Tuning a minibinder against Halomonas L-arabinolactonase

The target was L-arabinolactonase from Halomonas, possibly just one domain of it: MTRRILRYPFDVETGRTGEPRVWADLDALGLPGVPDGAAVDSEGCYWSALYGGGRIVRFSPEGSLEASFELPCPHPTMVAFGGPELRTLYITTATQHLNDEERKRWPAAGSLLRMPAPVAGLAEPVATS

The starting design was a minibinder of 65 residues: LSEKIELLFRRLQRHKPTRGASEFIVETGNVLVLLPNGIQFFLNPDYLSDAEIDREVERIVEAAR

The two are predicted to dock like this:
């Protein structure tokens, strides 16, 4: 199943080398859902939407769990930093695979969510026109 | 890894500005590319044509300069 985030070993002179290695394993960390969209913040921590897990999580640069934030919906899909000083975290959510009871239970499913980010994000590419 | 992910990485490696990039792969085929200057890209090459992959490479290389 797709419950792992892999990372390539990397050599600055030759680029990507070898086989990808498991960097974070949701089973080993006891986390629900599957990793979906992601973004890295200014401290190098990896934020992952956990689709089906109803939360976003912040991993250290080494892949350990730094923080977990429960959401009012089960299907976060993507995270992005924005707003003033890149201190707002935007979270997209989906209604896919929800039955009628689940839709009543989580009426915010499918909405764009936002929260204050504890750390600023990184600058996005600048459009020049 | 899929053929599309391999193509993305092969074409990125042709360019010196992107050789310092960090790459994370979710097993569903999603890839996050983090450039040394802090700019990042999130994409799934399996949903892209070869031409679209070339355009993403151009965007990533330009951002890395």
């Amino acid at each position: 199943m797709t419950r792992r985030i892999l990372r390539y070993p990397f050599d600055v002179e030759t680029g990507r080398t070898g086989e990808p290695r498991v960097w974070a394993d949701l089973d080993a960390l006891g986390l629900p859902g599957v990793p979906d969209g992601a973004a890295v913040d200014s401290e190098g921590c990896y934020w992952s939407a956990l689709y089906g897990g109803g939360r976003i999580v912040r991993f250290s640069p080494e892949g350990s769990l730094e923080a977990s934030f429960e959401l009012p919906c089960p299907h976060p899909t993507m995270v992005a930093f924005g707003g003033p000083e890149l201190r707002t975290l935007y979270i997209t959510t989906a209604t896919q695979h929800l039955n009628d009871e689940e839709r009543k239970r989580w009426p915010a499913a499918g909405s764009l969510l936002r929260m204050p980010a504890p750390v600023a994000g990184l600058a996005e590419p600048v459009a020049t026109s | 890894l899929s053929e599309k992910i391999e193509l993305l990485f092969r074409r990125l490696q042709r360019h010196k500005p992107t050789r310092g990039a960090s790459e994370f792969i979710v097993e569903t085929g999603n890839v996050l590319v983090l450039l040394p200057n802090g700019i990042q890209f999130f994409l799934n090459p399996d949903y892209l044509s070869d031409a679209e992959i070339d355009r993403e490479v151009e965007r990533i290389v330009e951002a890395a300069r």

The site took in the target's strand from Arg4 to Phe10, a stretch from Val34 to Val40, nearby Trp23, Tyr46 and Met78, and the loop from Leu122 to Thr128. The binder, built from two helices and three strands, lay with its first strand alongside the target's Leu6. Every structure and binding outcome here was computed, not measured. Each design was made from the best so far, called the parent, and compared with it.

The first design combined E6R, L32F and Q40R. Binder Glu6 had formed a salt bridge with target Arg16, Leu32 had rested on the target's Ala38, Ala39, Val40 and Tyr46, and Gln40 had hydrogen-bonded to the target's Val40 backbone. The predicted loss was large, with no reliable pose. Charge repulsion at Arg16 or crowding by the bigger side chains could have been responsible.

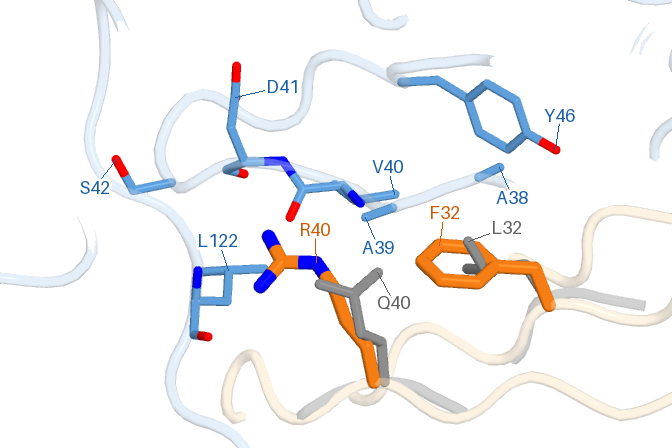
Q40R and L32F on the parent's pose near target Ala38, Val40 and Tyr46, with old side chains gray, new ones orange and target residues blue. Here and below, any dashes link polar atoms that lie close in one sampled model; a bond that most other predictions lack is treated as absent in the text.

G20V, A21Y and L34R came next. Binder Gly20 and Ala21 had grazed target Phe10, while Leu34 had brushed target Val40 and Leu122. Predicted affinity decreased, and the binder could not be placed with confidence. All three mutations added bulk, and arginine brought a charge to a greasy patch, either of which may have hurt.

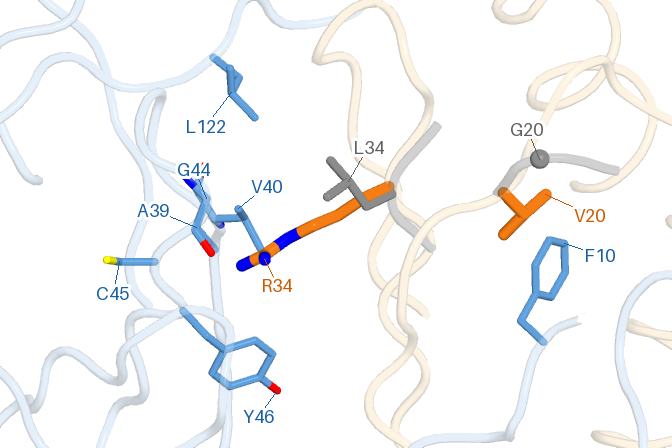
L34R and G20V on the parent's pose, with target Phe10, Val40 and Leu122.

L1F and F42I changed binder Leu1, which had touched target Tyr8, and Phe42, which had covered target Gly37, Ala38 and Met78. The pair was computed to be highly unfavorable. No dependable pose emerged to show which mutation mattered.

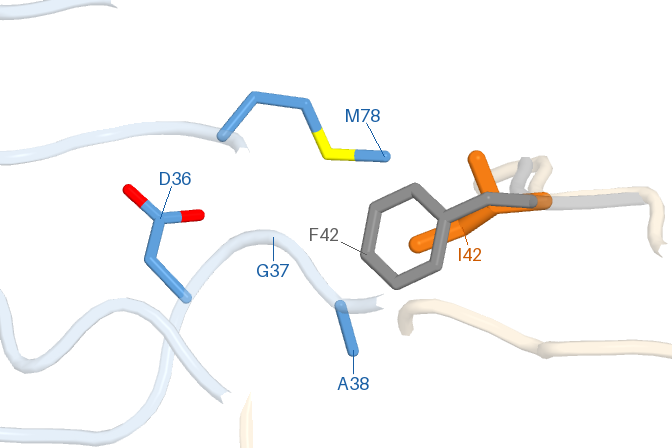
F42I on the parent's pose beside target Gly37, Ala38 and Met78.

A21E, E27D and L32V followed. Binder Ala21 had sat at the edge of target Phe10, Glu27 had made a salt bridge with target Arg4, and Leu32 had occupied the patch by target Tyr46. This design was far inferior by the score and had no convincing pose. Aspartate and valine are shorter than the residues they replaced and perhaps fell short of their partners.

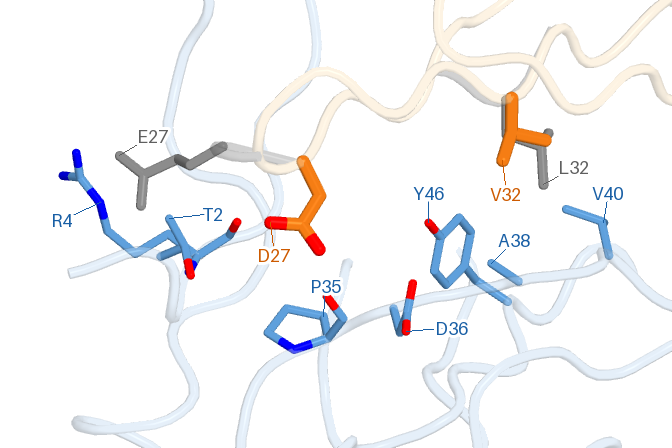
E27D and L32V on the parent's pose, with target Arg4, Ala38 and Tyr46.

Another design brought together F9L, Q13R and E23M. Binder Phe9 had leaned on target Tyr8 and Arg16, Gln13 had hydrogen-bonded to the target's Thr14 backbone, and Glu23 had only skimmed the site. Predicted affinity increased, and this became the parent.

Leu9 now packed against target Tyr8 and Phe10, Arg13 hydrogen-bonded to Tyr8, and Met23 paired its backbone with Tyr8 while lying against Phe10. Binder Leu12 and Thr18 also closed on Phe10, and Ala21 bonded to its backbone. Longer strand pairing and a better-covered aromatic ring probably outweighed the lost contacts, including the Glu6 salt bridge, though no single mutation could be credited.

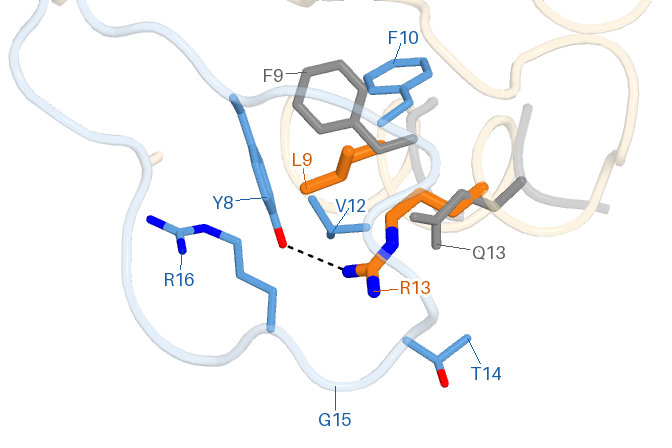
Q13R and F9L with target Tyr8, Phe10, Thr14 and Arg16.

M23W, N37L and G38K were then tried. Binder Met23 had engaged target Tyr8 and Phe10, Asn37 had no stable partner, and Gly38 had just reached target Leu122. Predicted affinity fell sharply, and the pose was uncertain. Tryptophan may have been too large beside Phe10, or the binder's turn may have needed its asparagine and glycine.

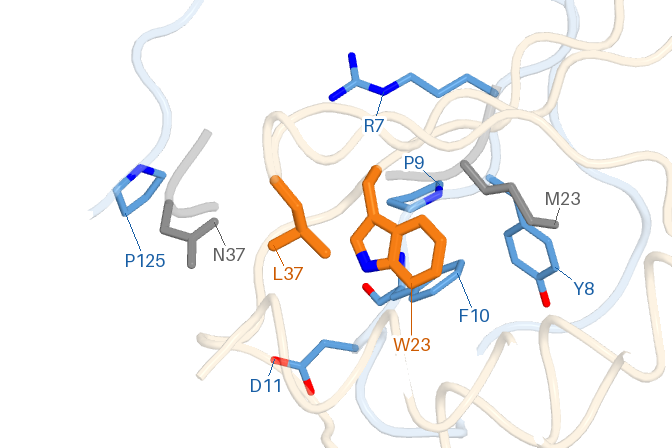
M23W and N37L on the parent's pose, with target Tyr8, Phe10 and Pro125.

L9A, F24Y and L32H altered three hydrophobic contacts. Binder Leu9 had touched target Tyr8 and Phe10, Phe24 had nestled among target Ile5, Arg7, Trp23 and Tyr46, and Leu32 had lain along target Ala38 to Val40. The result was a predicted loss. Tyr24 kept the same neighbors, but His32 traded Val40 for Tyr46 and Ala9 no longer reached Phe10. Binder Thr18 and Ala21 lost their hold on Phe10 too, suggesting that this end of the interface had loosened.

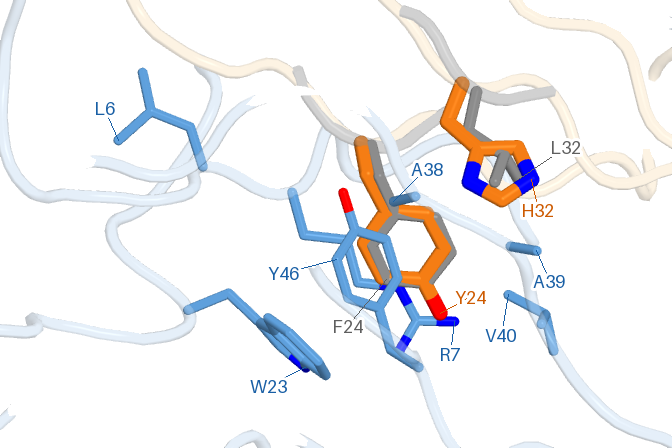
F24Y and L32H among target Arg7, Trp23, Val40 and Tyr46.

With M23P, F24N and E27A, the changes fell on binder Met23, paired with target Tyr8, on Phe24 in its pocket, and on Glu27, the partner of target Arg4. They were computed to be strongly unfavorable, leaving no trustworthy pose. Proline lacks the backbone NH used in strand pairing, asparagine is a poor substitute for an aromatic ring, and alanine cannot form a salt bridge, so each was a plausible cause.

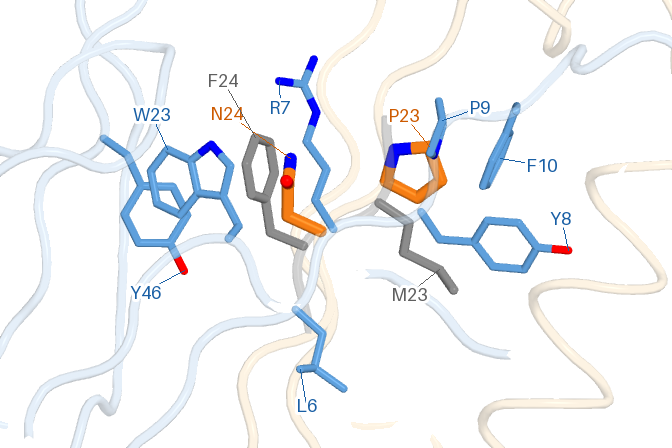
F24N and M23P on the parent's pose, with target Tyr8, Phe10, Trp23 and Tyr46.

F24V and L34N replaced the binder's ring beside target Trp23 and Tyr46 and its leucine against target Val40. A large predicted loss followed, and the binding arrangement was unresolved. Both mutations removed hydrophobic surface, which likely left these patches poorly covered.

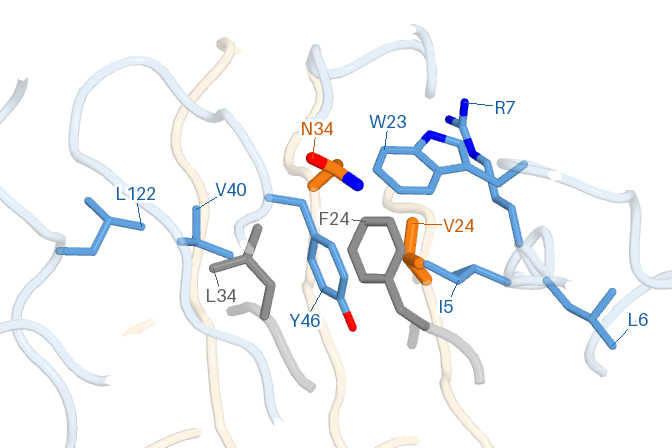
F24V and L34N with target Trp23, Val40 and Tyr46.

The next set was F24H, I25H and Q40E. Besides the Phe24 pocket, it involved binder Ile25, which had paired with target Leu6 and touched Pro20, and Gln40, which had bonded to the target's Val40 backbone. It proved far inferior by the score, without a credible pose. Histidine may have been too polar here, and glutamate cannot donate a hydrogen bond as glutamine's amide can.

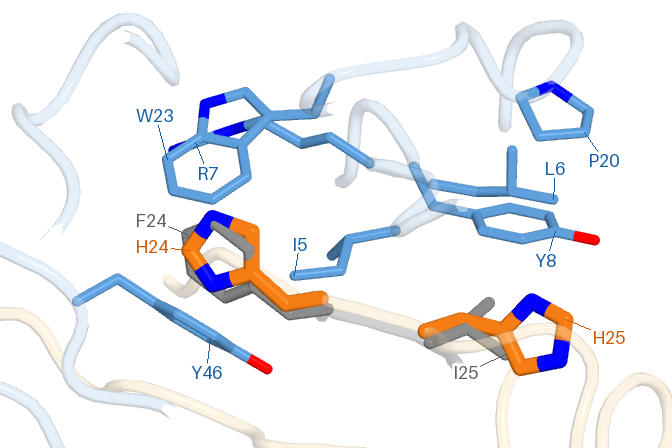
F24H and I25H with target Leu6, Pro20, Trp23 and Tyr46.

R13S, T18S and L34I changed binder Arg13, hydrogen-bonded to target Tyr8, Thr18, resting on target Phe10, and Leu34, against target Val40. Predicted affinity dropped steeply, and no pose was well supported. The serines may have offered too little to the two aromatic rings, while isoleucine altered the shape facing Val40.

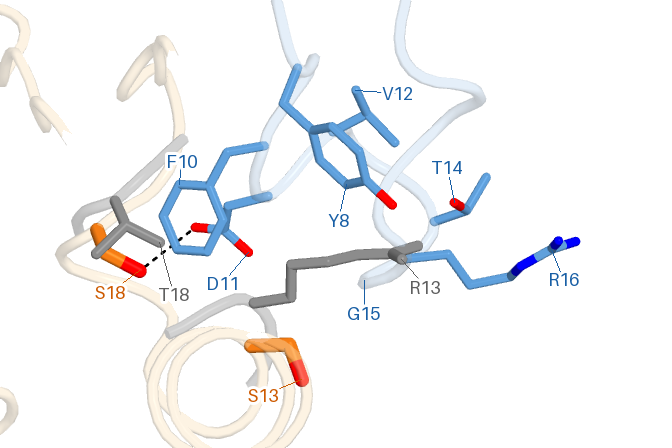
R13S and T18S near target Tyr8 and Phe10.

R19Q was paired with F42P. Binder Arg19 had made no lasting contact, and Phe42 had lain on target Gly37 and Met78. The pair gave a predicted gain and was carried forward.

Gln19 packed on target Val12 and hydrogen-bonded to its backbone, while Pro42 touched target Met78 and Glu124. Binder Leu32 slipped off target Val40, but Val26 and Thr28 reached target Asp36, and Glu27 bonded to target Thr2. Removing the ring may have let the binder settle toward Asp36. However, the earlier design with Ile42 had fared poorly, so a smaller side chain was no guarantee, and Gln19 may have supplied the benefit.

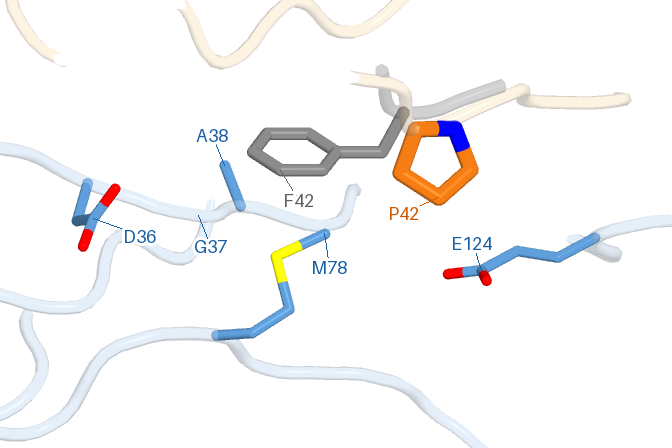
F42P with target Asp36, Gly37, Met78 and Glu124.

L1M, L7A and A51E involved binder residues that had no steady contact with the target in the parent. The design was superior by the score and became the new parent. The replacements made no steady contacts either, so the interface did not explain the result.

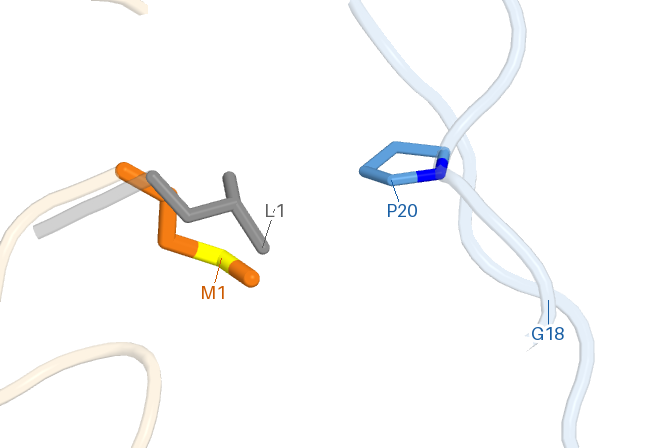
L1M with target Gly18 and Pro20.

T18S returned, this time with G38L. Binder Thr18 had packed on target Phe10, and Gly38 had lightly touched target Leu122 and Ala123. The combination was computed to be very unfavorable, and its pose was unreliable. Losing threonine's methyl group and putting a side chain on a glycine position each echoed an earlier predicted loss, but neither was tested alone.

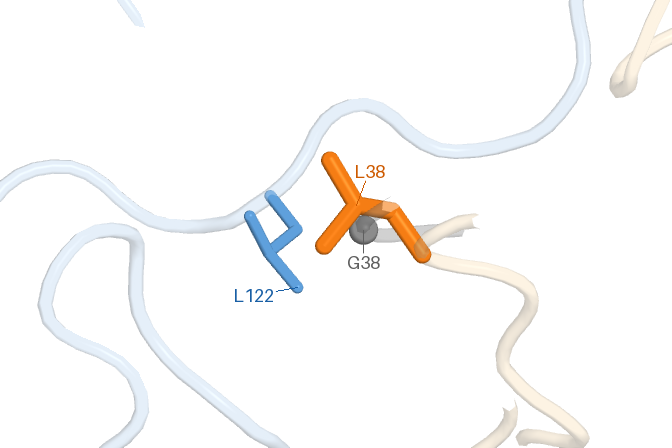
G38L beside target Leu122.

M23L and N30M changed binder Met23, which had met target Tyr8 and Phe10, and Asn30, which had hydrogen-bonded to target Asp36. Predicted affinity decreased. Leu23 preserved methionine's contacts, whereas Met30 gave up the hydrogen bond and packed on target Gly37. Binder Ser22 and Leu32 also lost packing, on target Arg7 and Ala38 respectively. Depriving Asp36 of a polar partner seemed the likelier cause.

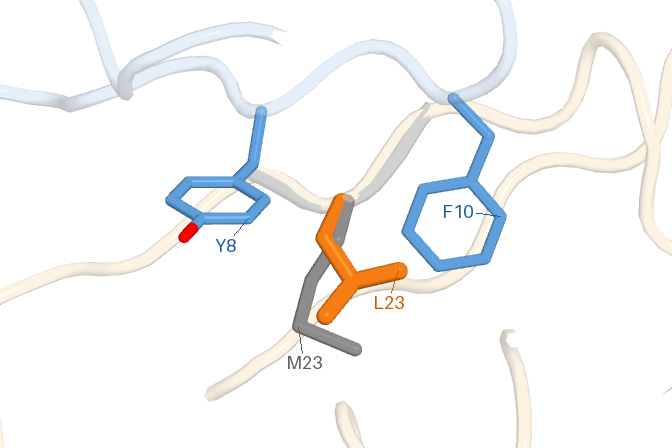
M23L with target Tyr8 and Phe10.

H15Q and T18I altered two binder loop residues: His15, which had no steady partner, and Thr18, which had sat on target Phe10. The predicted loss was large. Gln15 stayed clear of the target, and Ile18 only grazed Phe10 and Asp11. Although more hydrophobic, isoleucine apparently fitted less well, perhaps because threonine's size or hydroxyl helped shape the loop.

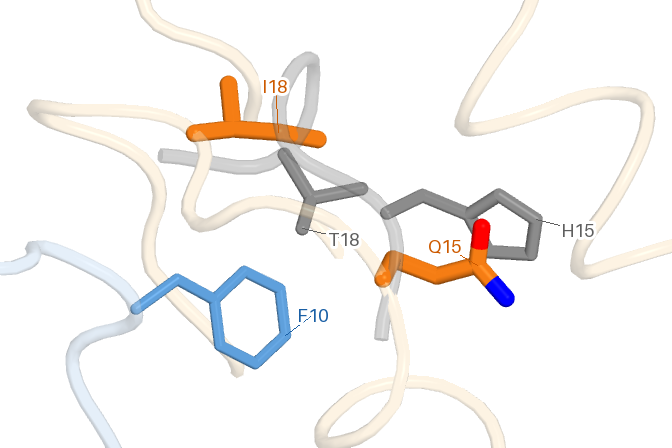
T18I and H15Q with target Phe10.

T18I was also combined with P45A and Y47E. Of the three binder residues, only Thr18 had made steady contact, with target Phe10. This design was far inferior by the score. Ile18 again skimmed the ring, and binder Leu9 lost it as well, while Ala45 and Glu47 found no partners. Two similar outcomes with different companions pointed toward T18I, without proving it responsible.

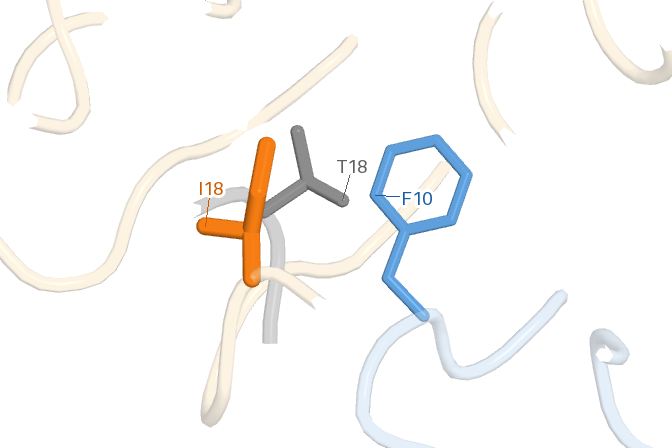
T18I next to target Phe10.

L9V, E27I and Q40R made up another design. Binder Leu9 had spanned target Tyr8 and Phe10, Glu27 had hydrogen-bonded to target Thr2, and Gln40 had bonded to the backbone of target Val40, Leu122 and Ala123. Predicted affinity decreased greatly. Val9 kept only Phe10, and Ile27 and Arg40 still touched the target but made none of those hydrogen bonds. The remaining packing probably could not replace well-placed polar groups.

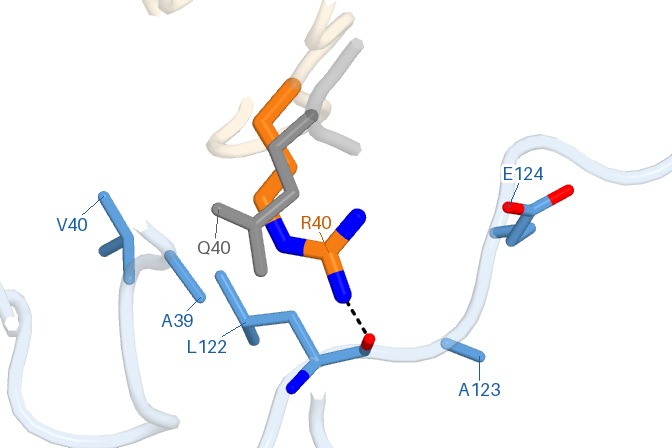
Q40R with target Val40, Leu122, Ala123 and Glu124.

The best design overall was the one that added L1M, L7A and A51E to F9L, Q13R, E23M, R19Q and F42P. It was far superior to the start by the score, with a confidently predicted interface.

Its sequence was: MSEKIEALLRRLRRHKPTQGASMFIVETGNVLVLLPNGIQFPLNPDYLSDEEIDREVERIVEAAR

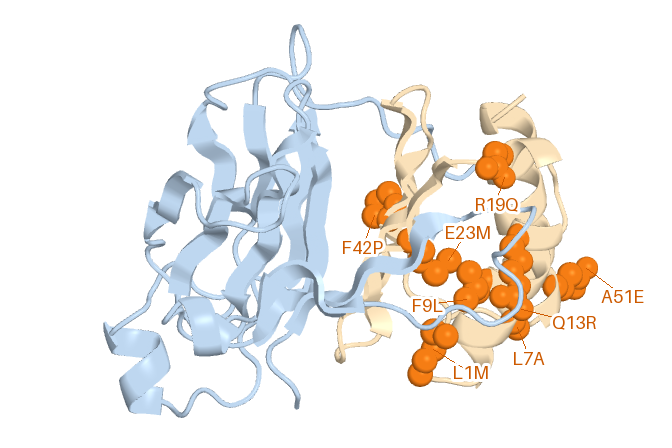
The final complex, with the target pale blue, the binder pale orange and side chains that differ from the start as orange spheres.

The predictions favored a binder strand that paired with the target's Leu6, Tyr8 and Phe10, through binder Ile25, Met23, Ala21 and Gly20. Around target Phe10 they favored close, moderately sized side chains in binder Leu9, Leu12, Thr18 and Met23, with Arg13 hydrogen-bonding to target Tyr8 and Gln19 reaching target Val12. The pocket of target Ile5, Arg7, Trp23 and Tyr46 was best served by phenylalanine at binder position 24, and the target's Ala38 to Val40 patch by leucines at 32 and 34.

Polar partners mattered too: binder Glu27 for target Thr2, Thr28 and Asn30 for target Asp36, and Gln40 for the target backbone at Val40 and Leu122. Because mutations came in groups, the cautions remained inferences. The predictions argued against shrinking Leu9, swapping Thr18 for serine or isoleucine, placing proline or tryptophan at 23, making position 24 smaller or more polar, replacing Gly38, or putting a charge at binder position 40.